# Side-chain swaps in a nanobody against a response regulator

The target is a response regulator transcription factor from the Terrabacteria group, possibly a single domain of it.

Target sequence: MSQILIIEDEPRIAAFLEKGLRKHGYETAIATDGAEALKMVQQESFDLLLLDLGLPVKDGWTVLKELKQTQQNVPNVIILTARADDSDRFNSVQLGAKDYITKPFRLNELISRVQSILAGQ

Starting nanobody, numbered sequentially: QVQLQESGGGLVQAGGSLRLSCAASGRTSGILAMGWFRQAPGKEREFVATINWKSGSTYYTDSVKGRFTISRDNAKNTVYLQMNSLKPDDTAVYYCAALVEVRSPGGVHRLTVYWGQGTQVTVSS

Predicted starting complex, target first:
């Protein structure tokens, strides 16, 4: 069973994601800031991170950079953010993100992209 | 795989103009956006301009807005950067970049960035 870390500071969005992913057979955990997320990745094994760029404490850019620097096997990362600028998309993929989804999003589209990325594992 | 070939760099006097070109070849059907980044000596590579391949929407970093124009020719898979009113601070290696959607057999989806080799732009005072 694939384990997904939801990294999102907005509680309603995090709960919506968790409910949808669990309904589709995934295990989930939630981190509400970048420092919590990095700590959890060090303590547990995750197959996928859903990462918002605009996090408090340590932002999503910092999370991406530190994962690249410190992890031998970086989990798959999908960016899920309100930032629609193509420059952010370029930069996040350069830092190792596998996909980039802008808010607002449809749950079915998100699930399809999660399934696609994890199927290549 | 996508290959990017840049041209148009060189030495120019402050206040002058240059036009950069970047032609994409290979598996170009997955290109979502193209853009230009630059790196001055001792600095990190920074965003300059992007153009969305389908919509034509453009974004610019603040320091070039009003002076640089990005454009595309979809038929030639080519992106251009028209650089006007050049300043010594624009001196850098300019890199073309392509954001590409990659799908494999079995439906695996991800995004990848391809880079050109870079072209030097030097603006003298």
């Amino acid at each position: 069973m694939s384990q997904i870390l939801i990294i999102e500071d907005e509680p309603r969005i995090a709960a919506f994601l968790e409910k949808g992913l669990r309904k589709h057979g995934y295990e989930t955990a939630i981190a509400t800031d970048g420092a919590e997320a990095l700590k959890m990745v060090q303590q547990e094994s995750f197959d996928l991170l859903l990462l918002d760029l605009g996090l408090p404490v340590k932002d999503g850019w910092t999370v991406l950079k530190e994962l690249k620097q410190t992890q031998q096997n970086v989990p798959n990362v999908i960016i899920l953010t309100a930032r629609a600028d193509d420059s952010d998309r370029f930069n996040s993929v350069q830092l190792g993100a596998k996909d980039y989804i802008t808010k607002p999003f449809r749950l079915n589209e998100l699930i399809s992209r999660v399934q696609s990325i994890l199927a290549g594992q | 795989q996508v290959q990017l070939q840049e041209s148009g760099g060189g030495l120019v006097q402050a206040g002058g103009s240059l036009r950069l070109s970047c032609a994409a070849s290979g598996r170009t059907s997955g290109i979502l956006a193209m853009g230009w980044f630059r790196q001055a000596p001792g600095k990190e590579r920074e965003f300059v301009a992007t153009i969305n391949w389908k919509s034509g929407s453009t974004y610019y970093t603040d320091s070039v807005k009003g002076r640089f124009t990005i454009s595309r020719d979809n038929a030639k898979n080519t992106v251009y950067l028209q650089m006007n009113s050049l300043k010594p601070d624009d001196t850098a290696v300019y890199y073309c970049a392509a954001l590409v959607e990659v799908r494999s057999p079995g439906g695996v989806h991800r995004l990848t960035v391809y880079w050109g080799q870079g072209t030097q732009v030097t603006v003298s005072s």

All structures here are computed, and the binding effects estimated from them have not been tested in the laboratory.

## The CDR3 loop

What does L111Y do to the starting nanobody? Predicted binding becomes much weaker. The leucine rests against target V93, D99 and Y100 and forms a backbone-to-backbone hydrogen bond with target K98. With tyrosine, the complex cannot be placed reliably, suggesting that the ring is too bulky. The starting design remains the parent, the best so far, on which the next swap is made.

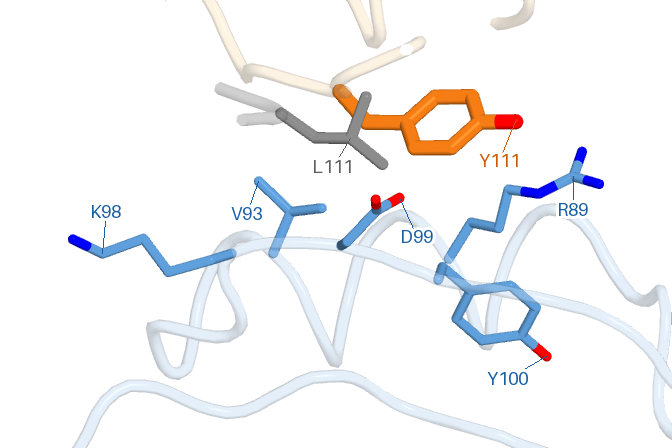
L111Y near target R89, V93, K98, D99 and Y100, with the old side chain gray, the new one orange and the target's residues blue. Here and below, any dashes link polar atoms that lie close in one sampled model; the discussion ignores those that don't recur across predictions.

How does L99Y, earlier in the loop, fare? It is predicted to bind far more weakly and is dropped. Binder L99 lies against R89, F90 and V93 on a target helix, whereas the tyrosine design has no dependable binding position. This largely nonpolar patch may lack room for another ring.

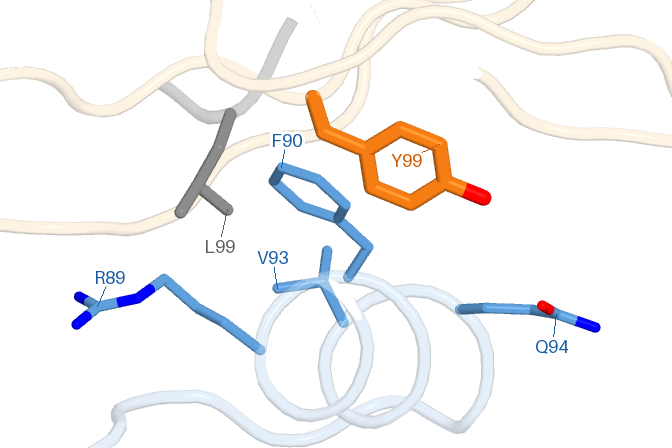
L99Y with target R89, F90, V93 and Q94.

Does V108P make a difference? Predicted binding stays about the same, so the parent stands. Valine and proline both touch target G120, and either compact, nonpolar side chain seems able to supply that contact.

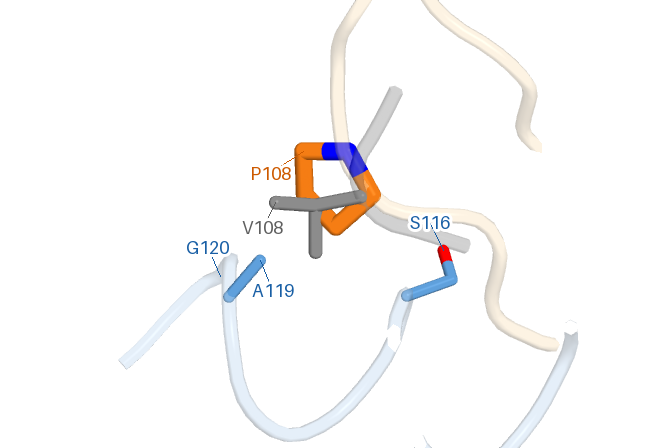
V108P with target S116, A119 and G120.

## CDR1, CDR2 and the base of CDR3

What follows from A33N in CDR1? There is little change in predicted binding, and alanine stays. Asparagine keeps alanine's contact with target F90 and adds a hydrogen bond to target R89. Binder F37, F47 and Y59 also gain contacts with target Q94, N91 and S87, respectively. The cost of drawing a polar group out of water may cancel these gains.

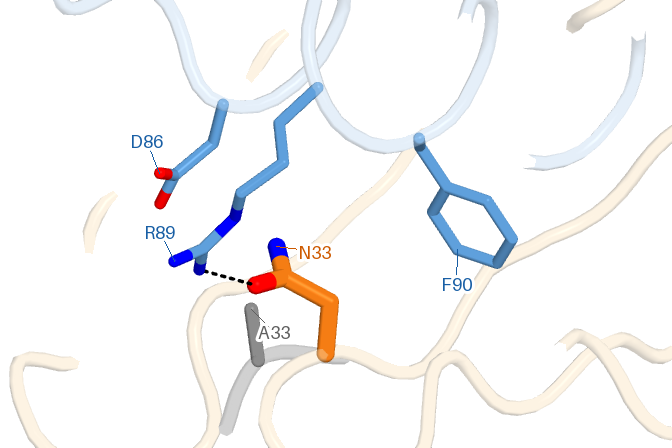
A33N with target D86, R89 and F90.

What happens with L99D in CDR3? Predicted binding weakens sharply, and the swap is discarded. Leucine's contacts with target R89, F90 and V93 give way to an uncertain arrangement. Aspartate could in principle pair with the arginine, but its charge probably suits the other two poorly. Together with L99Y, this suggests that both size and nonpolar character matter here.

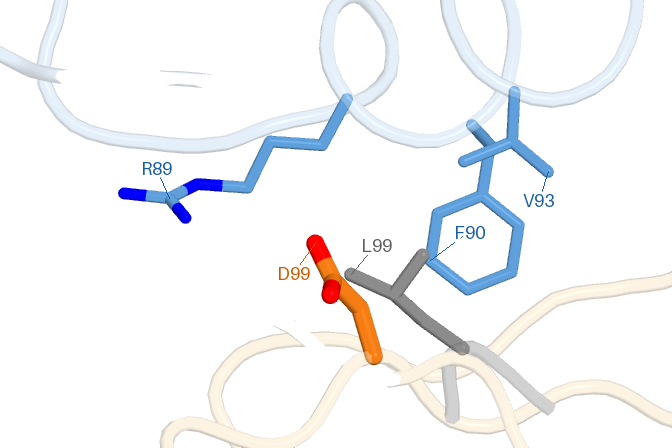
L99D with target R89, F90 and V93.

How does the CDR2 swap N52I turn out? The design is expected to bind much more weakly, so asparagine is retained. Binder N52 hydrogen-bonds to target D86, which an isoleucine side chain cannot do. No trustworthy complex emerges, consistent with that bond helping to position the loop.

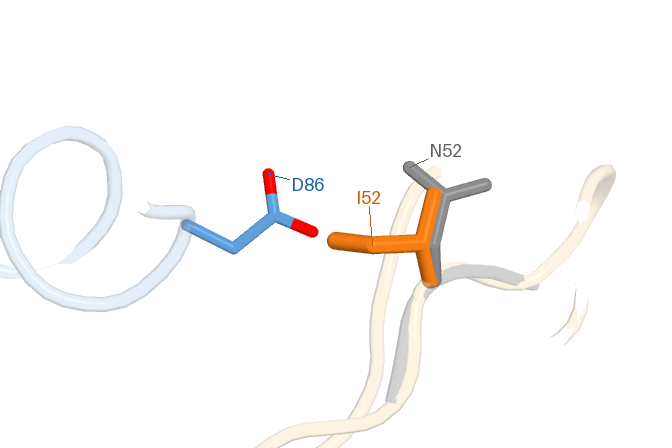
N52I laid onto the parent's pose, with target D86.

What about Y59L, also in CDR2? Predicted binding is stronger, and this design becomes the parent. Tyrosine and leucine both lie against D85 in a target loop, so the contacts do not explain the gain. A smaller side chain may simply settle there more easily.

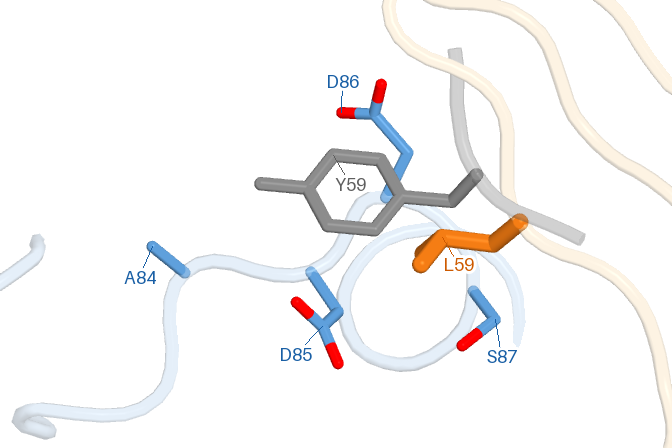
Y59L with target A84, D85, D86 and S87.

## Edges of the interface in CDR3 and CDR1

What is the effect of T112Y in CDR3? Predicted binding is far weaker, and the Y59L parent is kept. Threonine only grazes target V93, yet with tyrosine the nanobody finds no convincing position. The old contact does not account for this, though a large ring might disturb neighboring binder L111 and V113.

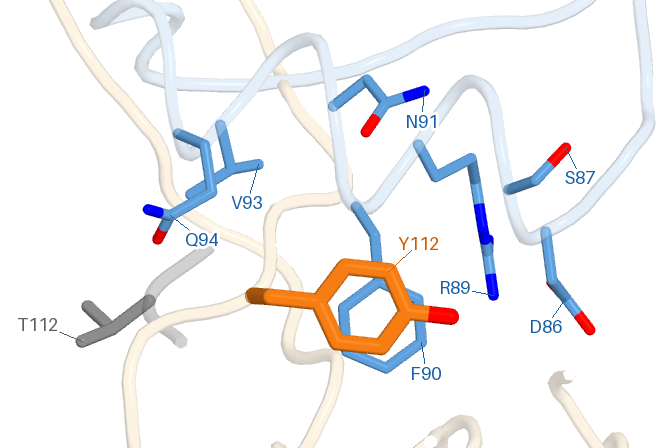
T112Y laid onto the parent's pose, with target D86, S87, R89, F90, N91, V93 and Q94.

Does L32G in CDR1 matter? Predicted binding hardly moves, and the swap is not adopted. Leucine merely brushes target R89, and glycine makes no lasting contact with the target. The side chain apparently contributes little.

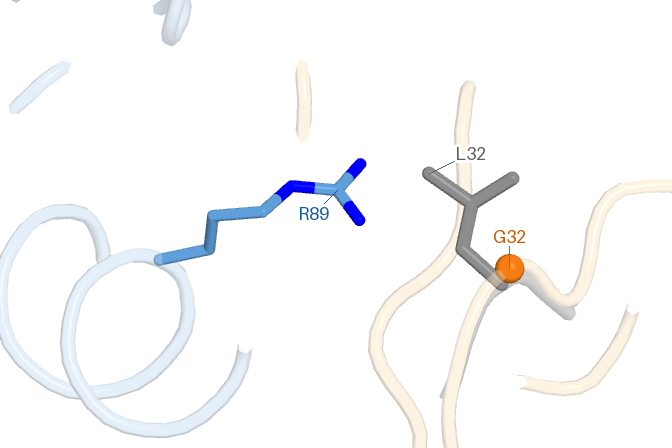
L32G with target R89.

Where does H109Y in CDR3 leave the design? It is about level with the parent in predicted binding, so histidine stays. Both residues hydrogen-bond through their backbone to target S116. Tyrosine also lies against target D99 and hydrogen-bonds to it and to target R113, while binder V108 gains contact with target G120. These additions bring no clear benefit, perhaps because water already satisfies the charged groups.

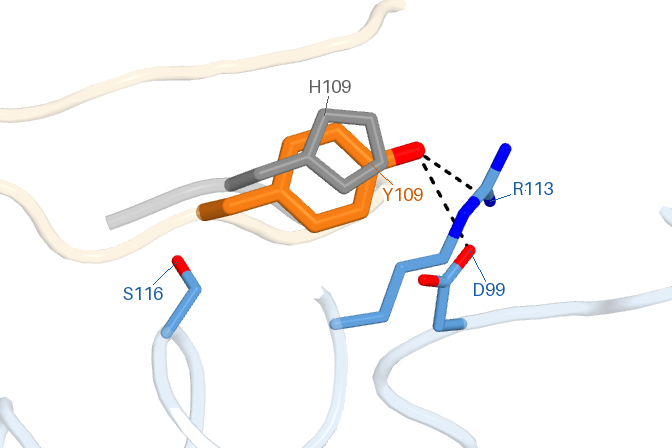
H109Y with target D99, R113 and S116.

And G107S, in the same loop? Predicted binding is essentially unchanged, as is the parent. In this parent, glycine scarcely reaches target S116, while serine makes a backbone hydrogen bond to it. Glycine made that bond in the starting design, so it does not appear to need serine's side chain.

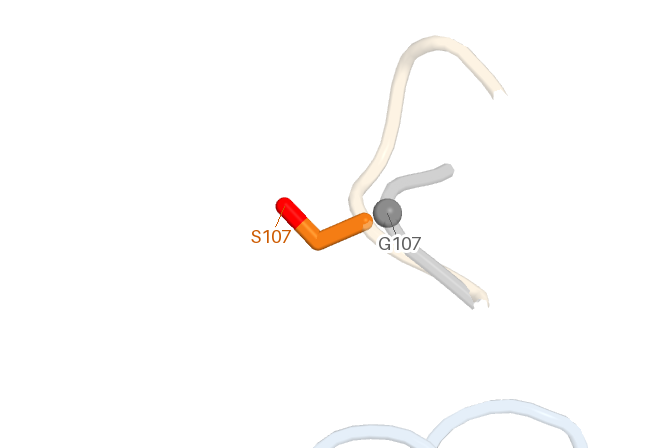
G107S, with no target residue close enough to be drawn.

How does A98V compare, at the base of CDR3? The two designs are predicted to bind about equally, and alanine is kept. Each residue makes only glancing contact with target F90, so valine's extra carbons seem to add no useful packing.

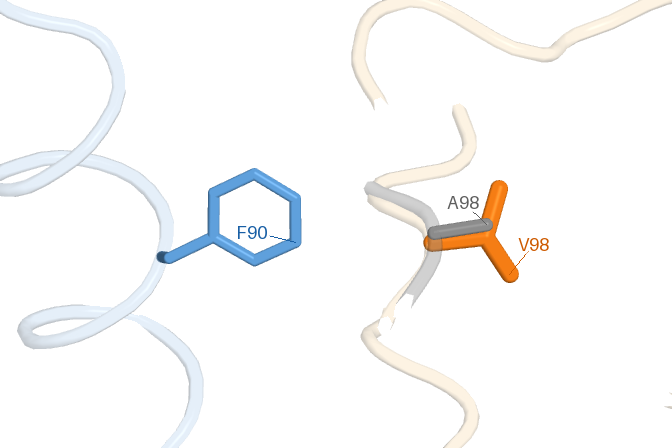
A98V with target F90.

## CDR3 and CDR2 at opposite ends of the site

What does V108Y bring to CDR3? It strengthens predicted binding, making Y59L/V108Y the parent. Valine only skims target S116 and G120 in the Y59L design, whereas tyrosine sits against both. These small residues leave a shallow patch on the helix, which a broad ring probably covers better than valine or proline can.

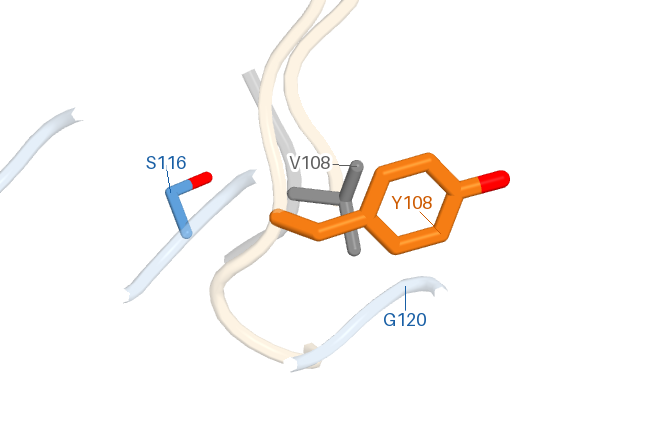
V108Y with target S116 and G120.

What comes of L111I in CDR3? Predicted binding is much weaker, and leucine stays. Isoleucine keeps the backbone bond with target K98 but loses the packing against target V93, D99 and Y100. Binder L99 and R110 also lose contact with target V93 and K98, respectively, and binder W115 loses its hydrogen bond to target Q94. Isoleucine matches leucine in size but branches nearer the backbone, so this result and L111Y together point to a site selective for shape.

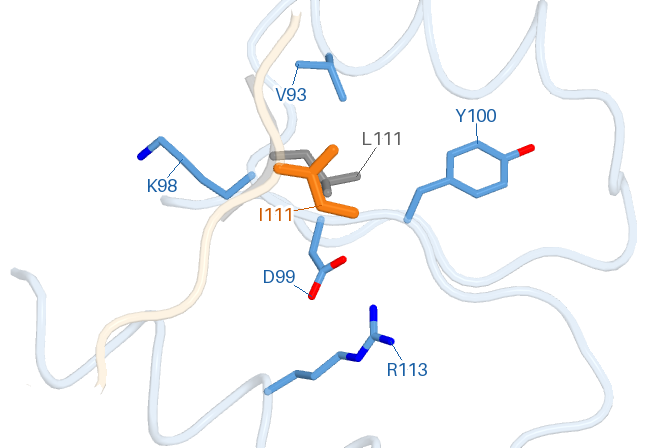
L111I with target V93, K98, D99, Y100 and R113.

How does N52T in CDR2 perform? A large drop in predicted binding leaves the parent in place. Threonine touches target D86 but lacks asparagine's hydrogen bond. Binder L59 gains contact with target S87, but across the site binder G107 loses its backbone bond to target S116, Y108 leaves target G120 and L111 leaves target D99. As with isoleucine, a side chain branched near the backbone seems unable to replace the amide's reach and bonding.

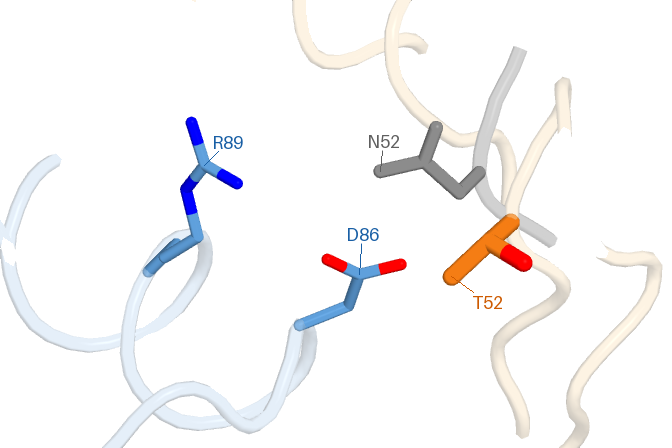
N52T with target D86 and R89.

What changes with L59E in CDR2? Predicted binding is much the same, so leucine is retained. Glutamate still lies against target D85 and adds hydrogen bonds to the backbone of target D86 and S87 and to S87's side chain. It also places a negative charge close to D85's, and repulsion may offset the new bonds.

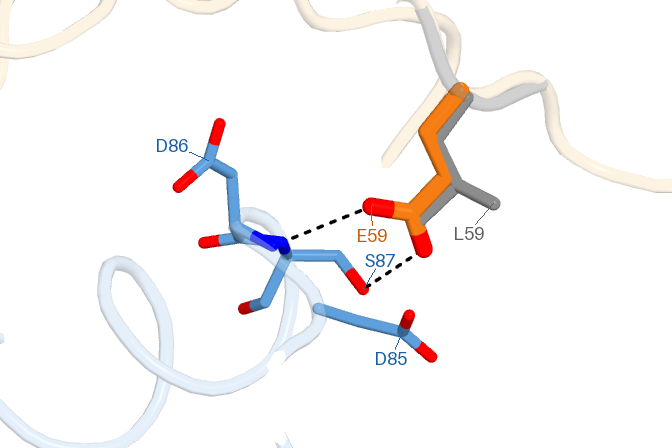
L59E with target D85, D86 and S87.

## What this target wants from a binder

The best design overall carries Y59L/V108Y. Its modeled interface is confident, and its predicted binding is far stronger than that of the starting nanobody.

Final sequence: QVQLQESGGGLVQAGGSLRLSCAASGRTSGILAMGWFRQAPGKEREFVATINWKSGSTLYTDSVKGRFTISRDNAKNTVYLQMNSLKPDDTAVYYCAALVEVRSPGGYHRLTVYWGQGTQVTVSS

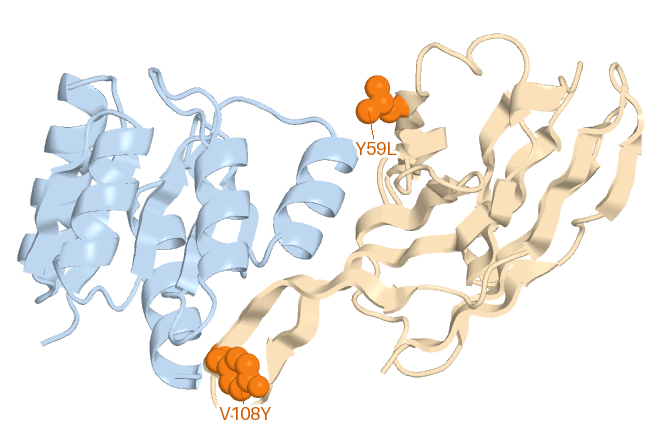
The whole final complex, with the target pale blue, the binder pale orange and the side chains that differ from the start as orange spheres.

The predictions favor nonpolar cover for target F90 and V93. Binder A33, F37, T50, A97, L99 and V113 surround F90, while L99, L111 and V113 meet V93. Leucine is preferred at binder positions 99 and 111, the latter also pairing its backbone with target K98. Binder N52 supplies an amide for target D86, and binder W115 hydrogen-bonds to target Q94, though that tryptophan was never swapped.

At the edges, the predictions favor tyrosine at binder position 108, over target S116 and G120, and leucine at binder position 59, beside target D85, where glutamate does about as well. Binder positions 32, 33, 98, 107 and 109 tolerate the swaps tried, and extra hydrogen bonds alone bring no clear predicted gain.

The choices to avoid, by these predictions, are tyrosine at binder positions 99, 111 and 112, aspartate at 99, isoleucine at 111, and isoleucine or threonine at 52.